The target is stage V sporulation protein G from Methanobrevibacter sp., or possibly one domain of it. The binding site spans a helix rich in glutamate and the neighboring strands and loops, where acidic and hydrophobic side chains lie close together. The binder is a nanobody, numbered sequentially along its chain rather than by an antibody convention.

Target sequence: MKKPEKKTESVVKSIEVTRAKQFDNGGVVFDVVINDVTIYGCRVIEYKGGDFVSFPSRKGSDDKYYNHVYVKLTDEDSKEIISQVEKKLEE

Starting nanobody: QVQLVESGGGLVQPRGSLRLSCAASGFTGRPIKMSWYRQAPGKEREMVSTIGGFSGITNYSDSVKGRFTISRDNAKNTVYLHMNSLKPEDTAVYYCNAVVGGLRPWGQGTQVTVSS

Co-folded model of the target and the binder:
Amino acid sequence: MKKPEKKTESVVKSIEVTRAKQFDNGGVVFDVVINDVTIYGCRVIEYKGGDFVSFPSRKGSDDKYYNHVYVKLTDEDSKEIISQVEKKLEE
Amino acid sequence: QVQLVESGGGLVQPRGSLRLSCAASGFTGRPIKMSWYRQAPGKEREMVSTIGGFSGITNYSDSVKGRFTISRDNAKNTVYLHMNSLKPEDTAVYYCNAVVGGLRPWGQGTQVTVSS
């Protein structure tokens, strides 16, 4: 879930999307290198009319989602990642 | 079958305004990118504006910056080109293009004529 944006410094120093795919159902998955950490299996998801980066997670028995990895993203970080996903899909 | 249908073209006086629409259908999911191009007689087709389907990031050719605005309505799978301060040089057939599911469909075009 995306939190409301606050004016805070970004922890993200570098972003490189390395692979992206749009499935037949329209879903988008991608891999990204953030701060030299490679994260496989991210998704672009829609929530309440906005598009967000979803990190790899699992659903617990309590129906809550638990991230395997999490990076705190500003709105600018998220937009940059999604923009790179779009460029990668155009290749 | 993926289809893009442009509309909203017409004859307009200089300094006038028009809004073009491009409705997309025939595919599952959201286009990665939607774009407007134009082609004047005797010239090559040129990019006018683009919008990222997810990022919402817009780009404009230098010739239209400050005068044209691209926007989208994801619920209708439609993009718009709001054209203001029109000049005779903007006279062209305007084409919609999309990147979706590995395809790059084009619309049939809509004529915009700016008469002096």

All structures and binding effects described here are computed, and only experiments could confirm them.

In the starting model, the nanobody's CDR2 loop meets the target's helix around Glu86 and reaches the strands through Phe54. From CDR1, Arg30 and Lys33 form salt bridges with the target's Asp51 and Glu90, while CDR3 hydrogen-bonds to the target's Gln22 and Glu90. Each mutant is built on the best design so far and compared with it, and only improvements are carried forward.

The modeled complex suggests that G52N+G53D+R104Q greatly loosens binding relative to the starting design. In CDR2, the new Asn52 rests against the target's Glu86, and Asp53 keeps the backbone hydrogen bond to it, but places a negative charge near an acidic helix. In CDR3, Gln104 loses the hydrogen bond that arginine made to the backbone of the target's Glu90. Both charge changes may contribute.

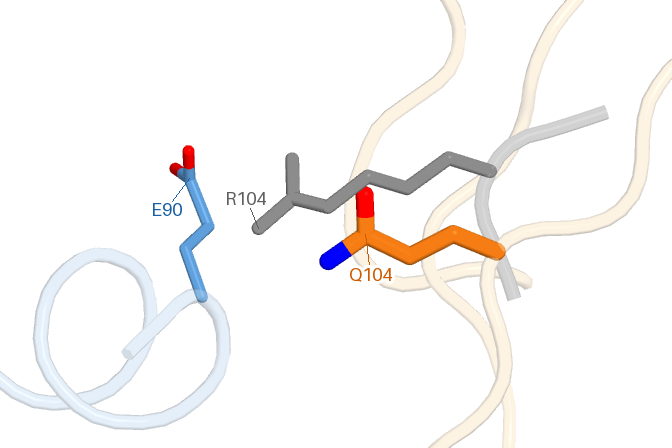
R104Q beside the target's Glu90, with the old side chain in gray, the new one in orange and target residues in blue. Here and below, any dashes link polar atoms that lie close in one sampled model; some don't hold up in repeat predictions, and the text doesn't count them.

As a result of G29S+I32R+G53Q, predicted affinity is lost. The binder's Ile32 lay against the target's Gln22, Glu86 and Leu89, whereas Arg32 retains only Gln22. Both Arg32 and the new Gln53 hydrogen-bond to that residue, but the nanobody shifts, and Ser29 only grazes the target. The polar contacts apparently do not repay the lost hydrophobic contact with Leu89.

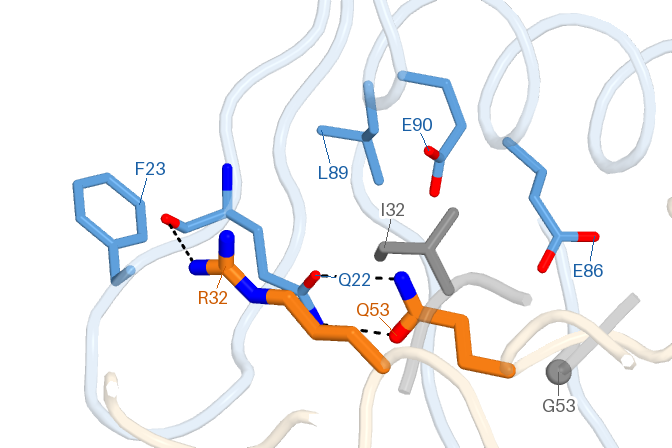
I32R and G53Q with the target's Gln22, Phe23, Glu86, Leu89 and Glu90.

Following R30V+I57V, the modeled complex is much less stable, and no reliable binding arrangement emerges. Valine cannot reproduce the salt bridge from the binder's Arg30 to the target's Asp51. The other mutation shortens Ile57, which leaned on the target's Lys79, so either could be responsible.

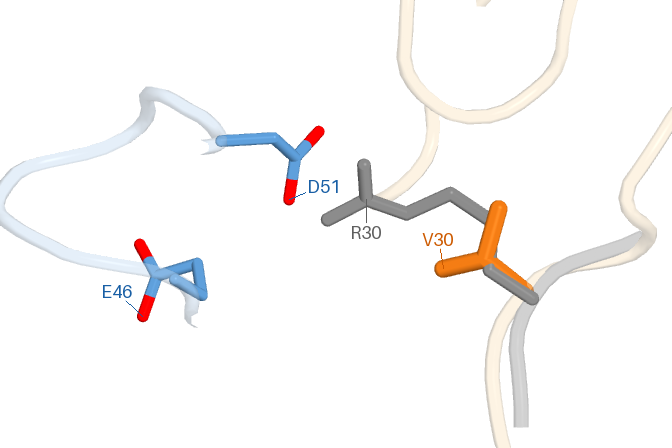
R30V with the target's Glu46 and Asp51.

The model suggests that F54R greatly weakens binding. The binder's Phe54 sat against the target's Val28, Val44, Asp51 and Glu86. Arginine gains a salt bridge to Asp51 and a hydrogen bond to the backbone of the target's Gly26, but leaves both valines. This single mutation implies that the position needs nonpolar surface more than a complementary charge.

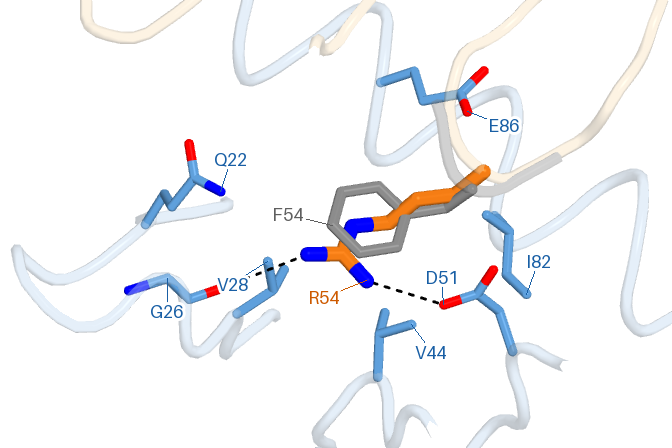
F54R with target residues including Gly26, Val28, Val44, Asp51 and Glu86.

With I32V+G101K, predicted affinity is gained, and both mutations are carried forward. The binder's smaller Val32 gives up the target's Gln22 but still touches Glu86 and Leu89. In CDR3, Lys101 keeps glycine's backbone hydrogen bond to the target's Gln22, lies along that residue and Asp24, and hydrogen-bonds to the Asp24 backbone. A long, positive side chain plausibly suits this acidic loop, although its effect is not isolated.

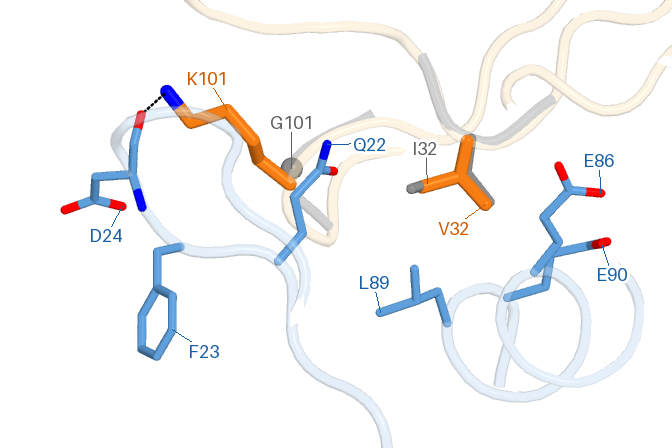
I32V and G101K with target residues including Gln22, Asp24, Glu86 and Leu89.

Following G53S+R104L, the complex is predicted to be less stable. The binder's Ser53 makes the same backbone hydrogen bond to the target's Glu86 as glycine did. Leu104, however, cannot donate arginine's side-chain hydrogen bond to the target's Glu90 and has no lasting contact. The binder's Lys101 also trades its hydrogen bonds for a salt bridge to the target's Asp24.

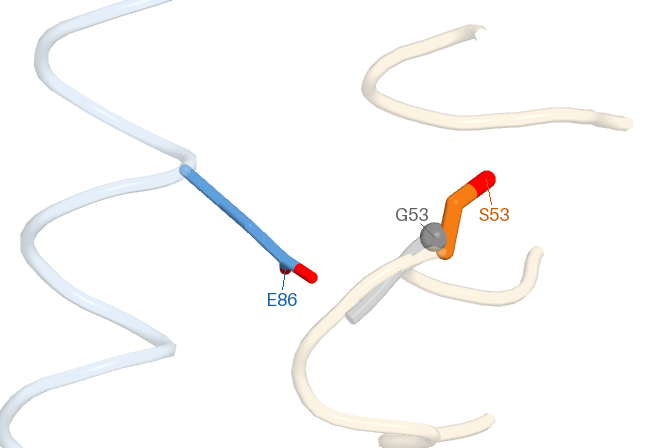
G53S beside the target's Glu86.

The modeled complex suggests that F54M leaves binding about the same, so Phe54 stays. Methionine loses the target's Val28 but keeps Val44, Asp51 and the backbone hydrogen bond to Glu86. An aromatic ring therefore seems dispensable if a flexible, nonpolar side chain replaces it.

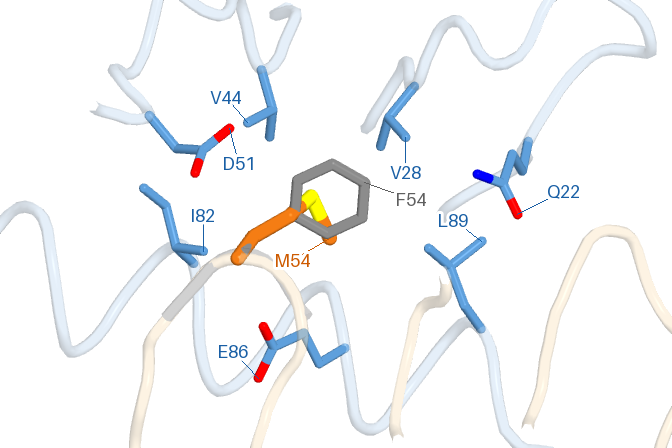
F54M with target residues including Val28, Val44, Asp51 and Glu86.

As a result of F54I+V99G, much of the predicted affinity is lost, and the model cannot place the nanobody reliably. Isoleucine is hydrophobic, but it branches close to the backbone and may not reach as far as phenylalanine or methionine. Meanwhile, Gly99 removes the CDR3 side chain that rested on the target's Glu90.

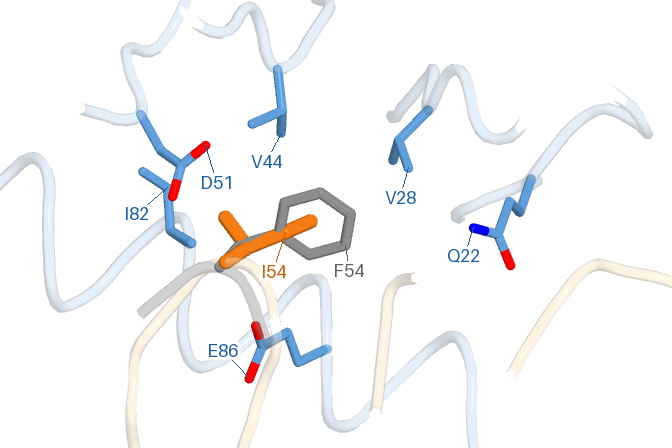
F54I with target residues including Val28, Val44, Asp51 and Glu86.

Following G29Y+F54K+I57D, the modeled complex is far less stable, again with no dependable arrangement. The binder's Lys54 brings charge to a position where arginine was unfavorable. Asp57 replaces the nonpolar contact with the target's Lys79, and Tyr29 adds bulk where glycine skimmed the target's Asn25 and Gly26. Their shares cannot be separated.

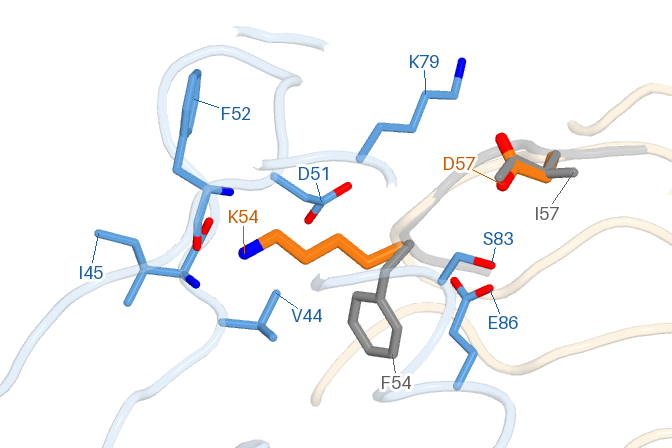
F54K and I57D laid onto the earlier design's pose, with target residues including Val44, Asp51, Lys79 and Glu86.

The model suggests that G52Q tightens binding, and this mutant becomes the best design so far. The binder's Gly52 hardly reached the target's Glu86, whereas glutamine lies against it and hydrogen-bonds to Glu90. A neutral amide can donate hydrogen bonds to an acidic helix without being repelled, which apparently outweighs the loss of the backbone bond from the binder's Gly53 to Glu86.

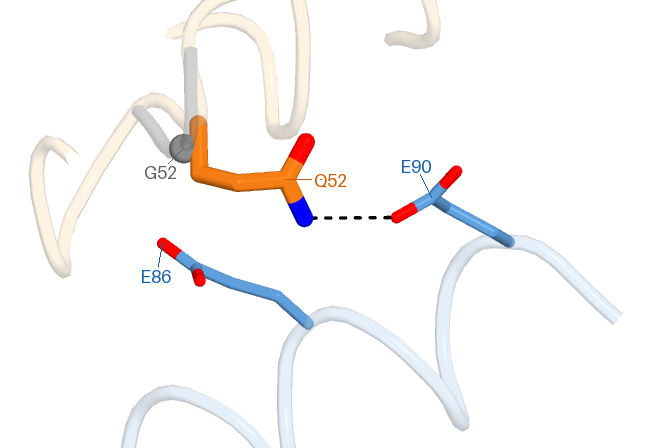
G52Q with the target's Glu86 and Glu90.

With V32I+G53V, predicted affinity falls. The binder's Val53 restores the backbone hydrogen bond to the target's Glu86, while Ile32 keeps the target's Leu89 and exchanges Glu86 for Glu90. These contacts do not readily explain the decline.

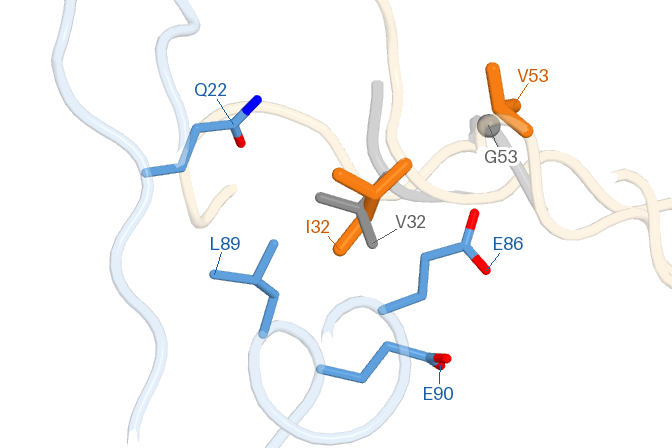
V32I and G53V with the target's Gln22, Glu86, Leu89 and Glu90.

Following T28V, the modeled complex is about equally stable, and threonine is retained. Both side chains at this CDR1 position touch the target's Asn25. They are similar in shape, so the threonine hydroxyl appears to contribute little.

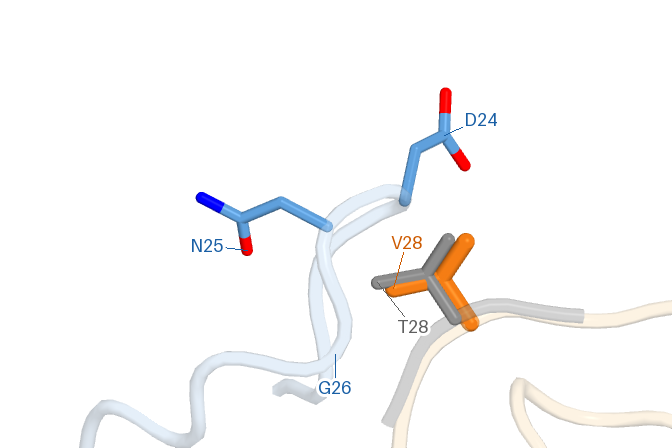
T28V with the target's Asp24, Asn25 and Gly26.

The modeled complex suggests that P31L+V32I+F54M makes little difference to binding, so it is set aside. The binder's Leu31, like proline, makes no lasting target contact, yet CDR1 settles differently. Its Thr28 moves from the target's Asn25 to Asp24, Gly29 forms a backbone-to-backbone hydrogen bond with Asp24, and Arg30 loses a salt bridge it had formed with the target's Glu46. The binder's Ile32 adds contact with the target's Glu90, and Met54 swaps the target's Val28 for Val44.

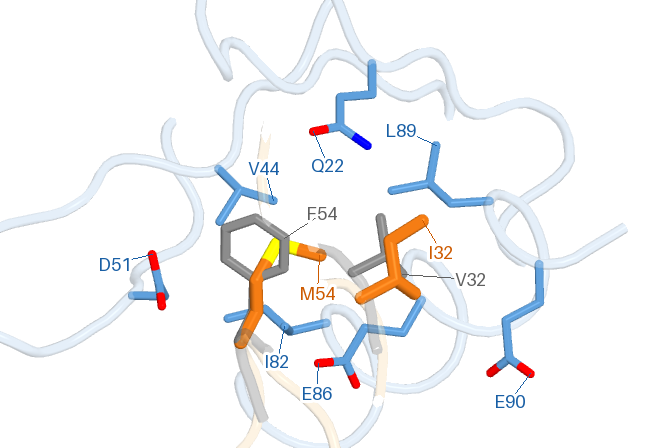
F54M and V32I with target residues including Val44, Asp51, Glu86, Leu89 and Glu90.

As a result of P31L+G53V+F54M, predicted affinity is gained, and all three mutations are carried forward. CDR1 makes the same move toward the target's Asp24, perhaps because removing proline frees its backbone. The binder's Val53 hydrogen-bonds through its backbone to the target's Glu86, and Met54 holds Asp51 and Glu86 while leaving the target's Val28. This mutant differs from the previous one only in having valine at both 32 and 53. Since G53V was also part of a weaker mutant, its value probably depends on its neighbors.

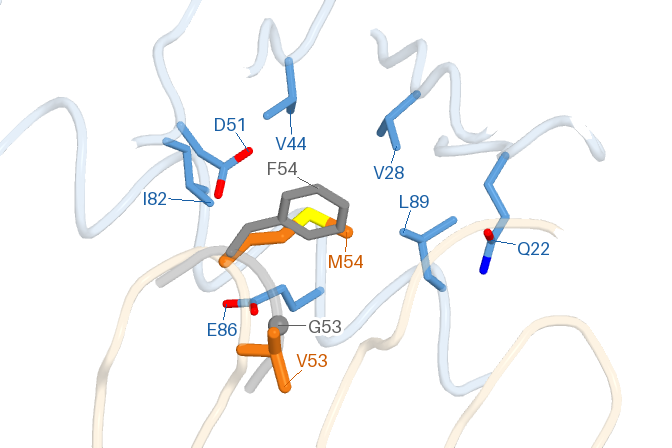
F54M and G53V with target residues including Val28, Val44, Asp51 and Glu86.

Following R30Y+I57L, the complex is predicted to be much less stable. The binder's Tyr30 touches the target's Val28 and hydrogen-bonds to Asp51 and the Glu46 backbone, but it cannot form arginine's salt bridge. The binder's Leu57 slips off the target's Lys79, and Gly29 loses its bond to the target's Asp24. The new hydrogen bonds seem unable to offset these losses.

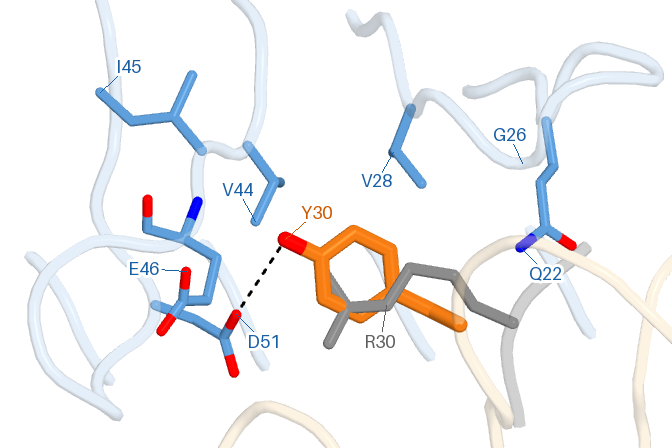
R30Y with target residues including Gln22, Val28, Glu46 and Asp51.

The model suggests that G29S+R30K+V32M greatly loosens binding. The binder's Lys30 forms salt bridges with both Glu46 and Asp51 of the target, so the charge pairing survives. However, Ser29 loses the backbone hydrogen bond to the target's Asp24, and Met32 keeps the target's Leu89 but leaves Glu86. The fit of CDR1 may matter as much as its charge.

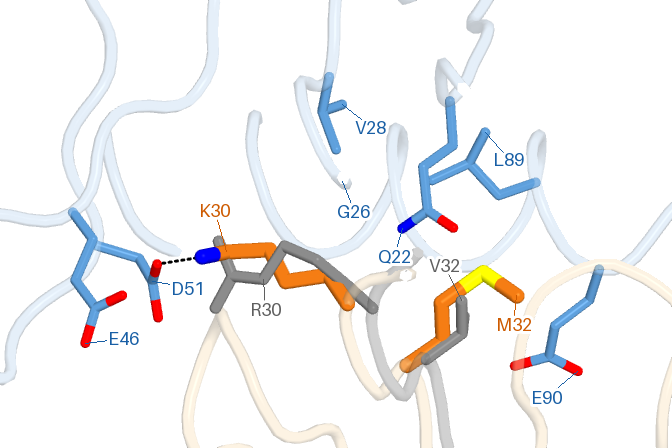
R30K and V32M with target residues including Glu46, Asp51 and Leu89.

With V32S+K101R, predicted affinity drops sharply. The binder's Arg101 preserves the salt bridge that lysine now makes with the target's Asp24, though it loses contact with Phe23. Small, polar Ser32 no longer reaches the target's Leu89 and only brushes Glu86. Losing this hydrophobic contact is a plausible cause, but neither mutation is tested alone.

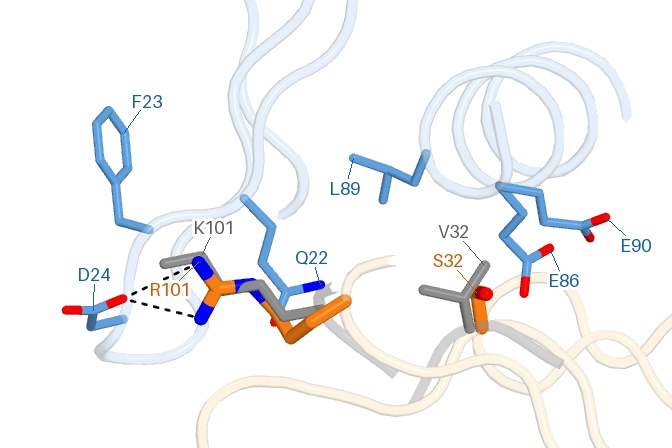
K101R and V32S with target residues including Phe23, Asp24, Glu86 and Leu89.

Following G29N+M54K+S55V, the modeled complex is far less stable and has no well-defined arrangement. The binder's Val55 lacks the hydroxyl with which serine hydrogen-bonded to the target's Glu86. Lys54 again puts charge at a position that favors nonpolar residues, and Asn29 may disturb the backbone pairing with the target's Asp24.

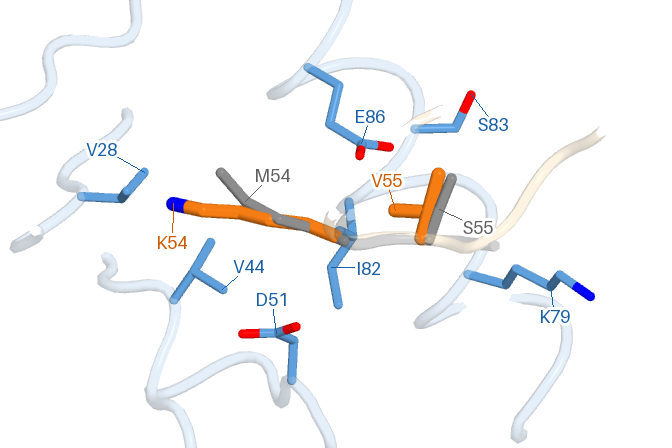
M54K and S55V laid onto the earlier design's pose, with target residues including Val44, Asp51, Ser83 and Glu86.

The modeled complex suggests that V32I+K33E weakens binding. The binder's Ile32 keeps valine's contacts and adds the target's Glu90. The binder's Lys33 formed a salt bridge with that glutamate, whereas Glu33 sets one negative charge beside another, making repulsion the likely explanation.

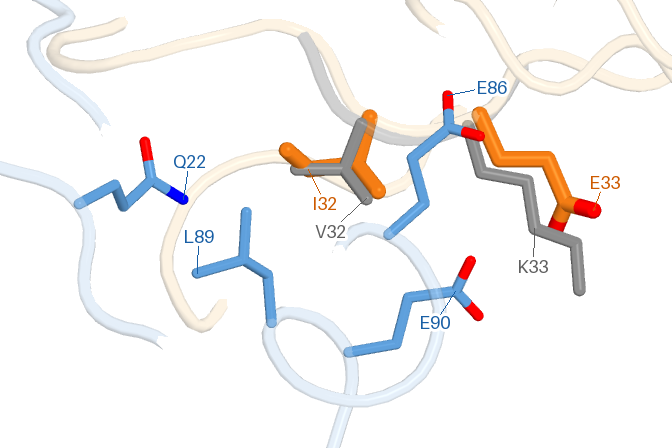
V32I and K33E with the target's Gln22, Glu86, Leu89 and Glu90.

The best design overall carries P31L+I32V+G52Q+G53V+F54M+G101K. It is predicted to bind far better than the starting nanobody, and its interface is modeled with confidence.

Final nanobody: QVQLVESGGGLVQPRGSLRLSCAASGFTGRLVKMSWYRQAPGKEREMVSTIQVMSGITNYSDSVKGRFTISRDNAKNTVYLHMNSLKPEDTAVYYCNAVVKGLRPWGQGTQVTVSS

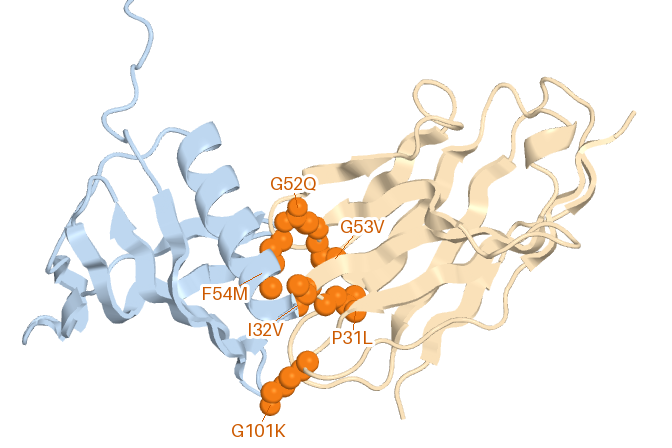
The whole final complex, with the target in pale blue, the binder in pale orange and side chains that differ from the start as orange spheres.

For this target, the predictions favor a binder that surrounds the helix residue Glu86 with hydrogen-bond donors. In CDR2, these are the backbone at positions 53 to 55, the hydroxyl of Ser55 and the amide of Gln52, which in the final model also bonds to the target's Ser83. Positive side chains suit the other acidic residues: the binder's Arg30 pairs with the target's Asp51, Lys33 with Glu90 and Lys101 with Asp24, while Arg104 bonds to the Glu90 backbone.

The predictions also favor close nonpolar fits, with methionine or phenylalanine at binder position 54, valine at 32 against the target's Leu89, and isoleucine at 57 against its Lys79. Glycine at 29 and leucine at 31 accompany the backbone pairing with the target's Asp24. They disfavor a positive charge at 54, even when it gains a salt bridge. On the less direct evidence of combined mutations, they also disfavor polar residues at 32, replacements for Gly29, Arg30 or Arg104, and acidic side chains facing the helix glutamates.